Client: The target is the WGR domain of YfeS, an uncharacterized Escherichia coli protein: MKKRFIYHDEKSNKFWWIDYEGDSLAVNYGKVGSIGKFQTKEFDNEEQCLKEASKLIAAKMKKGYQEDPKFNFMDRYY

The starting minibinder has 89 residues: VSDRRFYLYDAQDLGGIRRLNRRQFRRALRLARRALRRNGRPPWPPYREDEDADFAPDSGYYRFEFDGRTFYLAGSEARRDELDAALDA

In silico complex, binder last:
């Protein structure tokens, strides 16, 4: 599962991408226009991985990140 | 051998994170080893505080430059020794 989010306000233009499948996930995040930073995490099982991914997504949306698969400076539309 | 624990990010290809299977990892290693022979081993970035990070630092990456392209080969810190052994093979 790949999901892409963007946060944009008067002072910020940031991205947050997550790839979660099986018992591991990865996030890539940073300023739009940059390669950004990368983190990964491994879990004991798929259930725990999905639970953590869901928590991270919910937290980002609560902060004002909005899912936008079309808005991507390094997207497949390139 | 990789079991989908390593990731490639090639900003000039199609962008985005790509989780690697065994064959893709071996291919990424061939590119990385060529870059090492030309440019030497890049640093594994030290942890820095980052208010936007989602986790405590338990992952990292090597940034490689080869033939005008930049790519990242990344994974968890627990997998770093495995990655280093593969790069040195």
């Amino acid at each position: 599962m790949k999901k892409r989010f963007i946060y944009h306000d008067e002072k910020s233009n940031k991205f947050w991408w997550i790839d979660y499948e099986g018992d591991s996930l990865a996030v890539n995040y940073g300023k739009v226009g940059s390669i950004g930073k990368f983190q990964t995490k491994e879990f004991d099982n798929e259930e725990q991985c999905l639970k953590e991914a869901s928590k991270l997504i919910a937290a980002k949306m609560k902060k004002g990140y909005q899912e936008d698969p079309k808005f991507n400076f390094m997207d497949r539309y390139y | 051998v990789s079991d989908r624990r390593f990731y490639l990010y090639d900003a000039q290809d199609l962008g985005g994170i790509r989780r690697l299977n065994r064959r893709q990892f071996r291919r990424a290693l061939r590119l990385a080893r060529r870059a090492l022979r030309r440019n030497g081993r890049p640093p594994w970035p030290p942890y820095r505080e980052d208010e936007d990070a989602d986790f405590a630092p338990d992952s990292g990456y090597y940034r490689f430059e080869f033939d005008g392209r930049t790519f990242y080969l990344a994974g968890s810190e627990a997998r770093r020794d495995e990655l280093d052994a593969a790069l040195d093979a």

What is the site like?

Consultant: It centres on the target's strands, where Trp17, Ala26 and Phe38 lie among polar residues such as Gln39, Thr40 and Glu42. Its helices contribute Leu56, Lys60 and Phe73. All structures and binding effects here are computed, not measured. The starting binder has no reliable placement on the target.

Client: What does Y9F do in the first round?

Consultant: It is predicted to boost binding slightly, and becomes the baseline. The binder now settles into a pose, with Phe9 on its first strand against the target's Ile35, Phe38, Phe73 and Arg76. This mostly nonpolar patch may suit a side chain without tyrosine's hydroxyl.

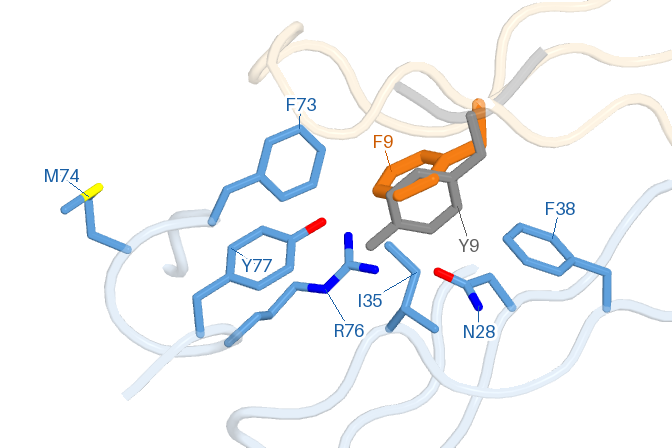
Y9F, with the old side chain gray, the new one orange, and target residues including Ile35, Phe38, Phe73 and Arg76 blue. Throughout, dashed lines are the polar contacts of just the one model drawn; the text follows the consensus of the predictions, so the two can differ.

Client: What about F9Y, G16N, I17V and A53S together?

Consultant: They are predicted to weaken binding, so the baseline stays. The pose becomes uncertain. The hydroxyl returns at binder position 9, and the loop residue Ile17, which lay against the target's Ala26, Asn28 and Phe38, is shortened. The binder's Gly16 and Ala53 only grazed the target, but no single edit can be blamed.

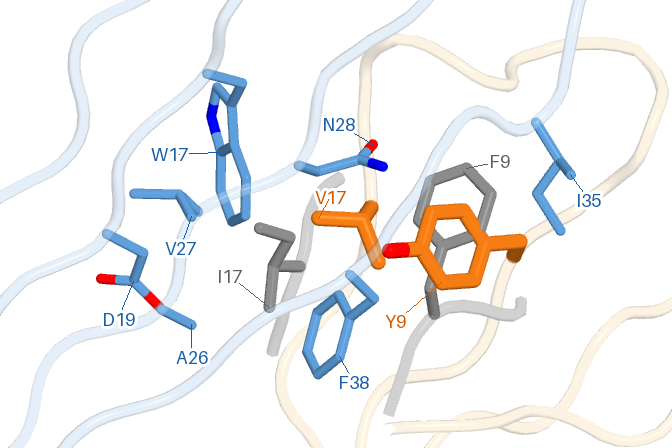
F9Y and I17V, with target residues including Ala26, Asn28, Ile35 and Phe38.

Client: And F9W, I17W, D52W and D54V?

Consultant: This set is predicted to diminish binding and is dropped. No dependable pose remains. The binder's loop residues Asp52 and Asp54 had formed salt bridges with the target's Lys14 and Lys60, which nonpolar replacements cannot do. Bulky tryptophans at binder positions 9 and 17 may also crowd the interface.

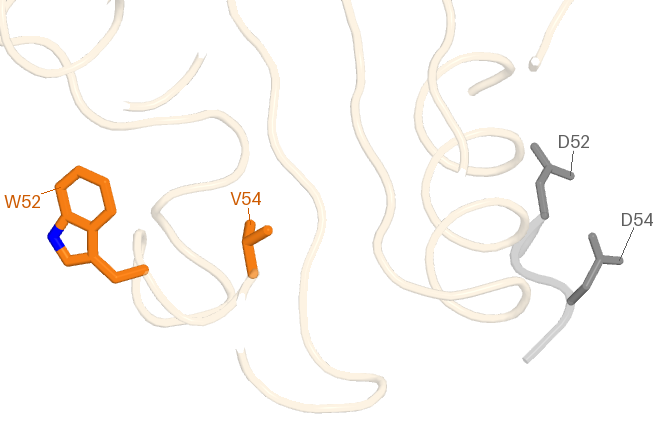
D54V and D52W, with the old binder laid onto the new pose.

Client: How does L14P fare?

Consultant: Predicted binding is about the same, and the edit is not kept. The binder's loop residue Leu14 only brushed the target's Phe73, so perhaps there was little to lose, although with proline the placement is uncertain.

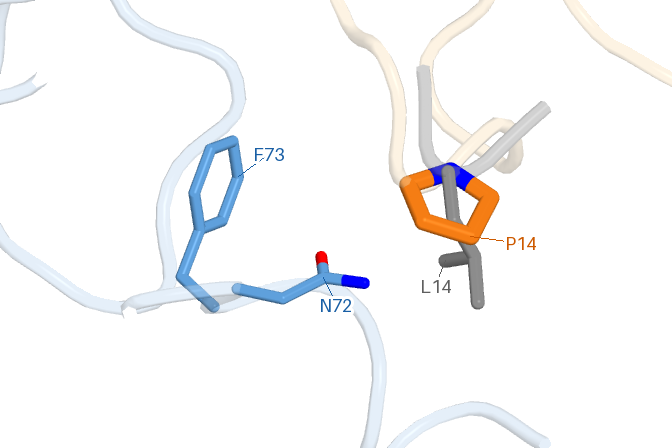
L14P beside the target's Asn72 and Phe73.

Client: What comes of Y7F, F55L, Y72F and R79D?

Consultant: They probably weaken predicted binding, and the baseline stands. The pose is unresolved, leaving only the old contacts as clues. The binder's Tyr7 hydrogen-bonded to the target's Ser24, Phe55 rested among the target's Leu25, Gln39, Lys41 and Leu56, and Tyr72 met the target's Ile35 and Phe38. The binder's Arg79 paired with the target's Glu42, which an aspartate could repel.

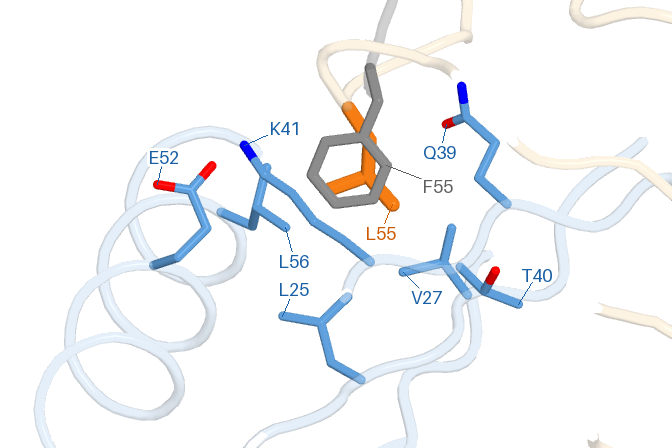
F55L, with target residues including Leu25, Gln39, Lys41 and Leu56.

Client: And V1M, D13N, L14G and W44Y?

Consultant: These loop edits are predicted to diminish binding, with some doubt, and are left behind. The binder's Val1 and Trp44 had no lasting target contact, while Asp13 and Leu14 skimmed the target's Phe73. Such sparse contacts don't explain why the binder loses its clear placement.

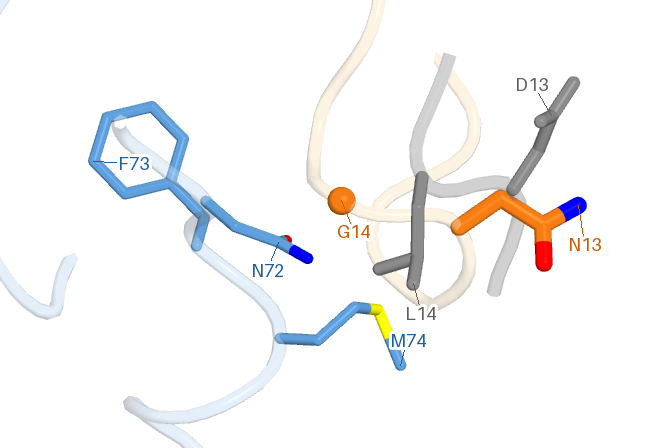
L14G and D13N near the target's Asn72, Phe73 and Met74.

Client: What about Y7W, I17P, A74F and S76A?

Consultant: Together they are predicted to strengthen binding greatly, giving a new baseline. On the binder's first strand, Trp7 hydrogen-bonds to the target's Asp19 instead of Ser24, and adds the target's Leu25 to its packing against Ala26 and Thr40. On the third strand, Ala74 scarcely reached the target's Phe38, whereas Phe74 covers the target's Ala26, Phe38 and Thr40. Larger rings plausibly fill the space above the small Ala26.

The binder's Pro17 gives up Ile17's backbone hydrogen bond to the target's Lys2 and sits against the target's Trp17, Asn28 and Phe73; proline often stacks well on aromatic rings. Binder position 76 keeps its backbone hydrogen bond to the target's Thr40. The credit belongs to the set, since no edit is isolated.

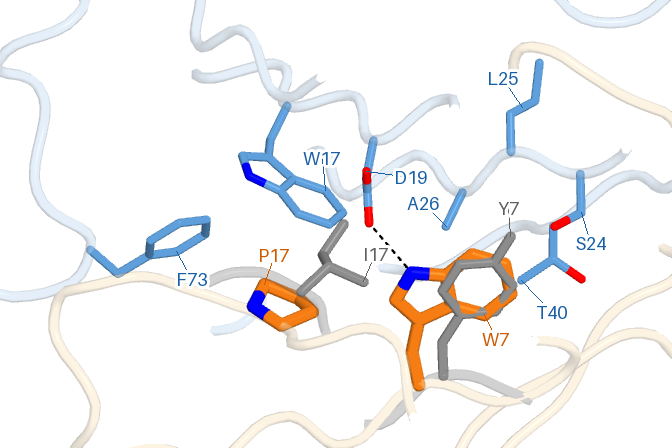
Y7W and I17P, with target residues including Trp17, Asp19, Ala26 and Phe73.

Client: What does D3A do?

Consultant: It is predicted to weaken binding, so Asp3 stays. Neither side chain at this binder loop position steadily touches the target, suggesting an indirect effect. Elsewhere, the binder's Arg19 loses a salt bridge to the target's Asp19, its Leu14 leaves the target's Asn72, and its Arg5 replaces Arg4 in bonding to the target's Ser24.

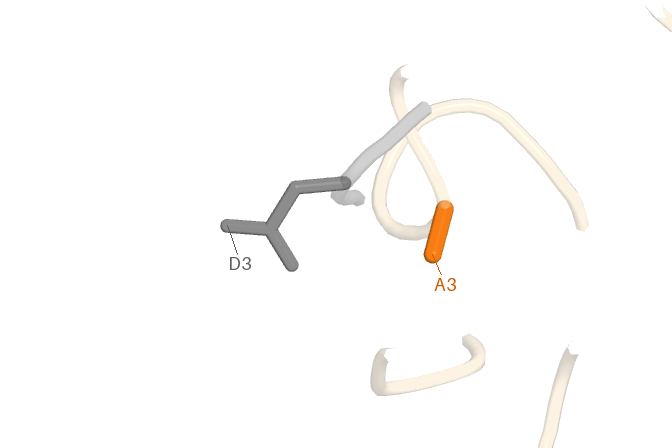
D3A, with no target residue close enough to draw.

Client: And Q24R?

Consultant: Predicted binding hardly moves, and the baseline is unchanged. This position on the binder's first helix has no stable target contact with either side chain, so the added charge has no evident partner.

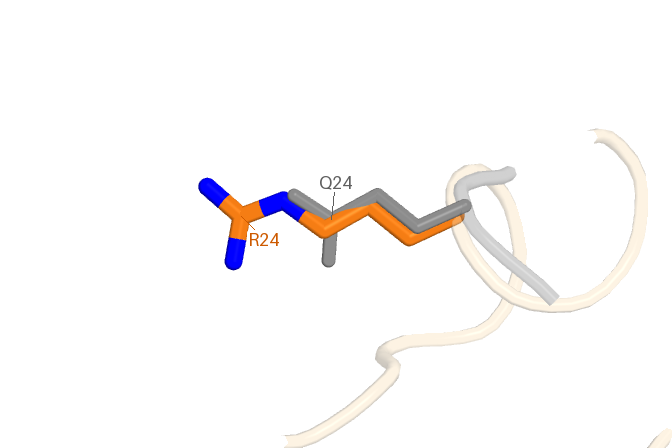
Q24R, with no target residue within drawing range.

Client: How about F9V?

Consultant: It is predicted to leave binding much as it is, and Phe9 is retained. That ring touched the target's Ile35, Phe38 and Phe73, while valine reaches only Phe38. On this baseline, a smaller nonpolar side chain appears sufficient.

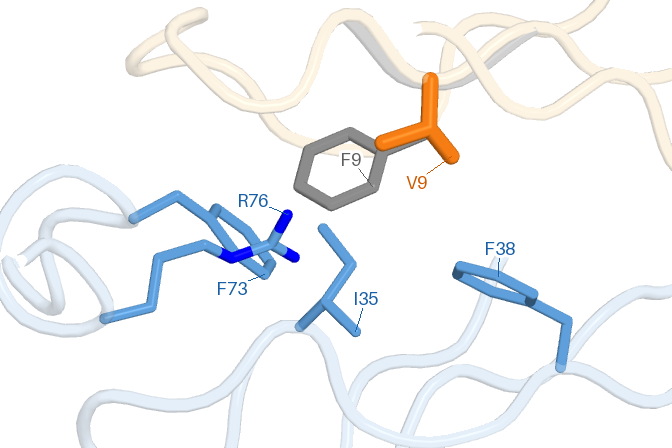
F9V with the target's Ile35, Phe38, Phe73 and Arg76.

Client: What happens with A76Q?

Consultant: This edit is predicted to boost binding and joins the baseline. The binder's Ala76 made a backbone hydrogen bond to the target's Thr40; Gln76 instead lies against both Thr40 and Glu42. A longer, uncharged polar side chain plausibly suits this polar stretch of strand. The gain comes although the binder's Arg4 loses its salt bridge to the target's Glu21.

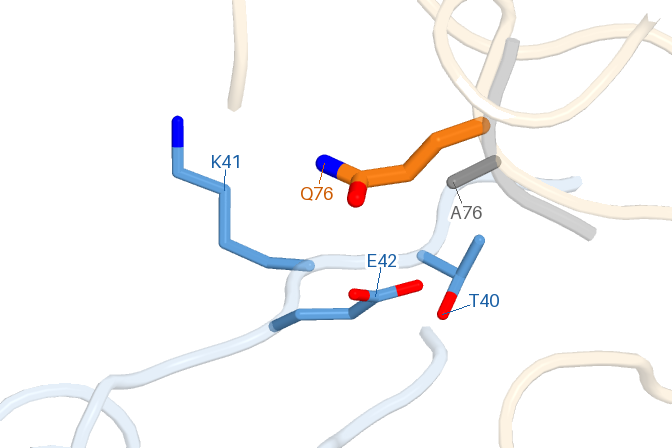
A76Q beside the target's Thr40, Lys41 and Glu42.

Client: What does L14P do on this baseline?

Consultant: Here it is predicted to diminish binding, and Leu14 stays. The leucine rested on the target's Asn72 and Met74. Proline keeps the Met74 contact and adds backbone hydrogen bonds with the target's Arg4 and Phe73. However, the binder's Ser59 loses its hydrogen bond to the target's Thr40, and its Phe74 leaves the target's Ala26. Reshaping this loop may cost more elsewhere than it gains locally.

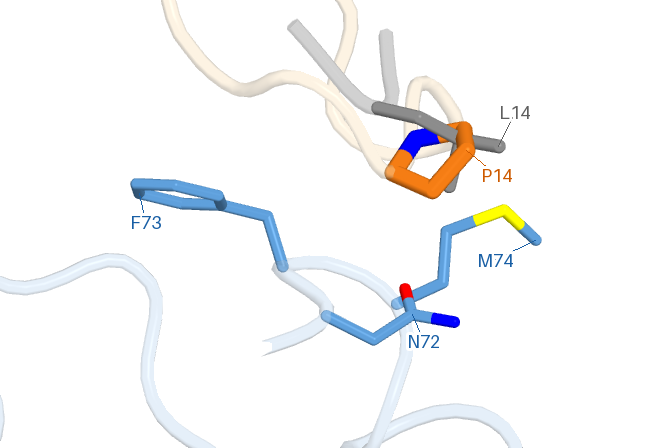
L14P with the target's Asn72, Phe73 and Met74.

Client: And the round with R5N, W7K, Y47W and D52Y?

Consultant: That combination is predicted to weaken binding severely and is discarded. The binder has no trustworthy pose. Its Arg5 had formed salt bridges with the target's Asp23 and Glu42, and its Asp52 with the target's Lys14. Both charges vanish, along with the broad ring of the binder's Trp7, and any of these losses could matter. The binder's Tyr47 had no persistent contact.

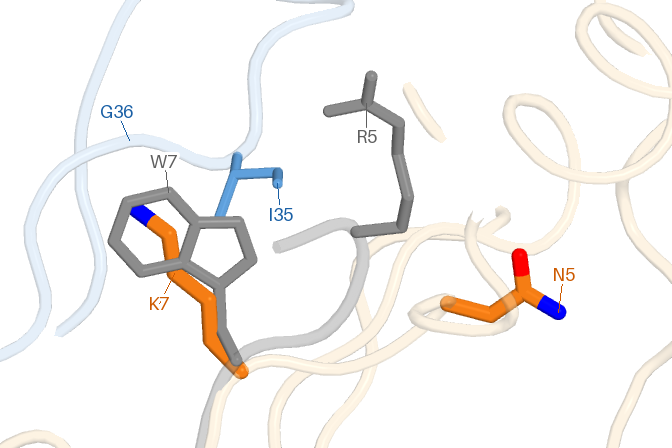
W7K and R5N, with the old binder laid onto the new pose and the target's Ile35 and Gly36 drawn.

Client: What about Y47D?

Consultant: No real change in binding is predicted, so it is not adopted. Unlike tyrosine, Asp47 in the binder's loop hydrogen-bonds to the target's Gln39. Such a bond may do little more than replace one with water.

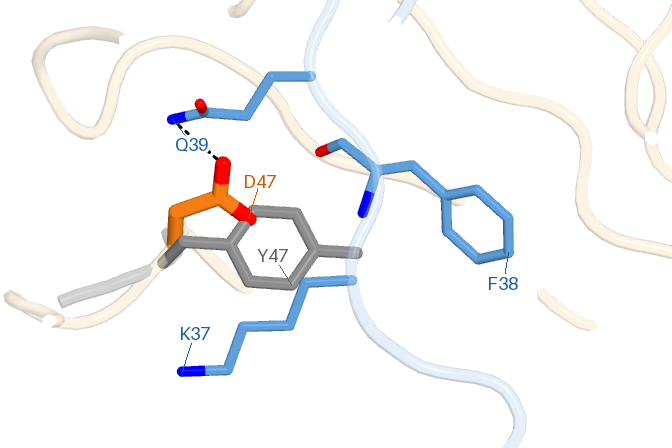
Y47D near the target's Lys37, Phe38 and Gln39.

Client: And Y61V?

Consultant: Expected binding stays level, and the baseline holds. Neither residue at this position on the binder's second strand consistently meets the target, and the contacts gained and lost elsewhere seem to balance.

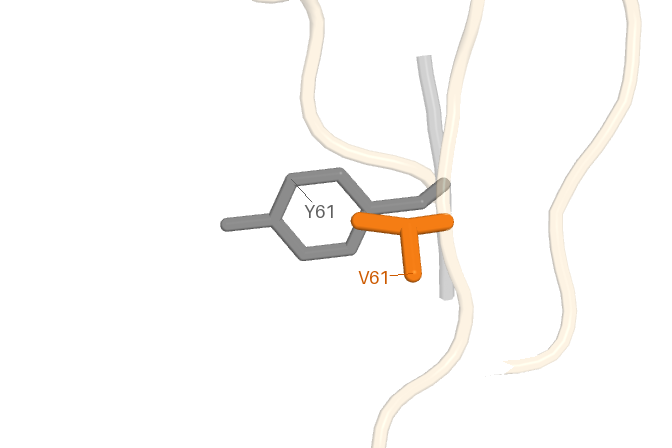
Y61V, with no target residue near enough to show.

Client: Which design is best overall?

Consultant: The one carrying Y7W, Y9F, I17P, A74F and S76Q, the last by way of alanine. It is predicted to bind far better than the start, with moderate confidence in the interface.

Its sequence is: VSDRRFWLFDAQDLGGPRRLNRRQFRRALRLARRALRRNGRPPWPPYREDEDADFAPDSGYYRFEFDGRTFYLFGQEARRDELDAALDA

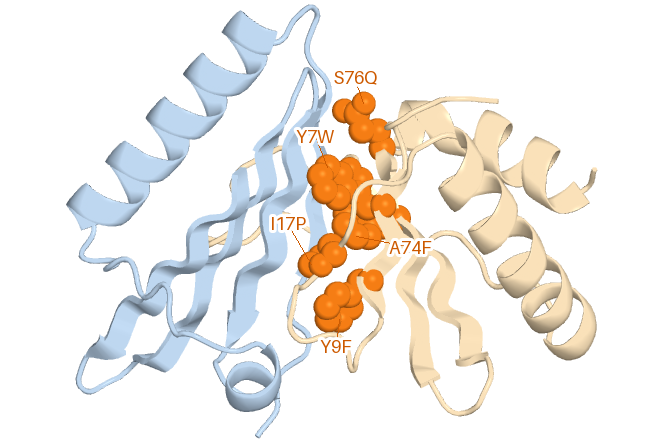
The final complex, with the target pale blue, the binder pale orange, and side chains that differ from the start as orange spheres.

Client: So what does this target want from a binder?

Consultant: The predictions favor nonpolar cover over the target's Ala26, Phe38 and Phe73 and their neighbours. The binder's Trp7, Phe74 and Pro17 supply it, though they are supported only as a group. Binder position 9 accepts phenylalanine or valine, and glutamine is preferred to alanine at 76, beside the target's Thr40 and Glu42.

Around this patch, the modelled interface pairs charges: the binder's Arg5 and Arg79 with the target's Glu42, and the binder's Asp50, Asp52 and Asp54 with the target's Lys37, Lys14 and Lys60. The binder's Phe55 rests against the target's Leu25 and Leu56, while its backbone bonds to the target's Gln39. None of these binder residues is tested alone.

The predictions argue against combined edits that strip those charges and rings, against proline at binder position 14 in the developed interface, and against alanine at 3. The single edits at binder positions 24, 47 and 61 offer no predicted gain.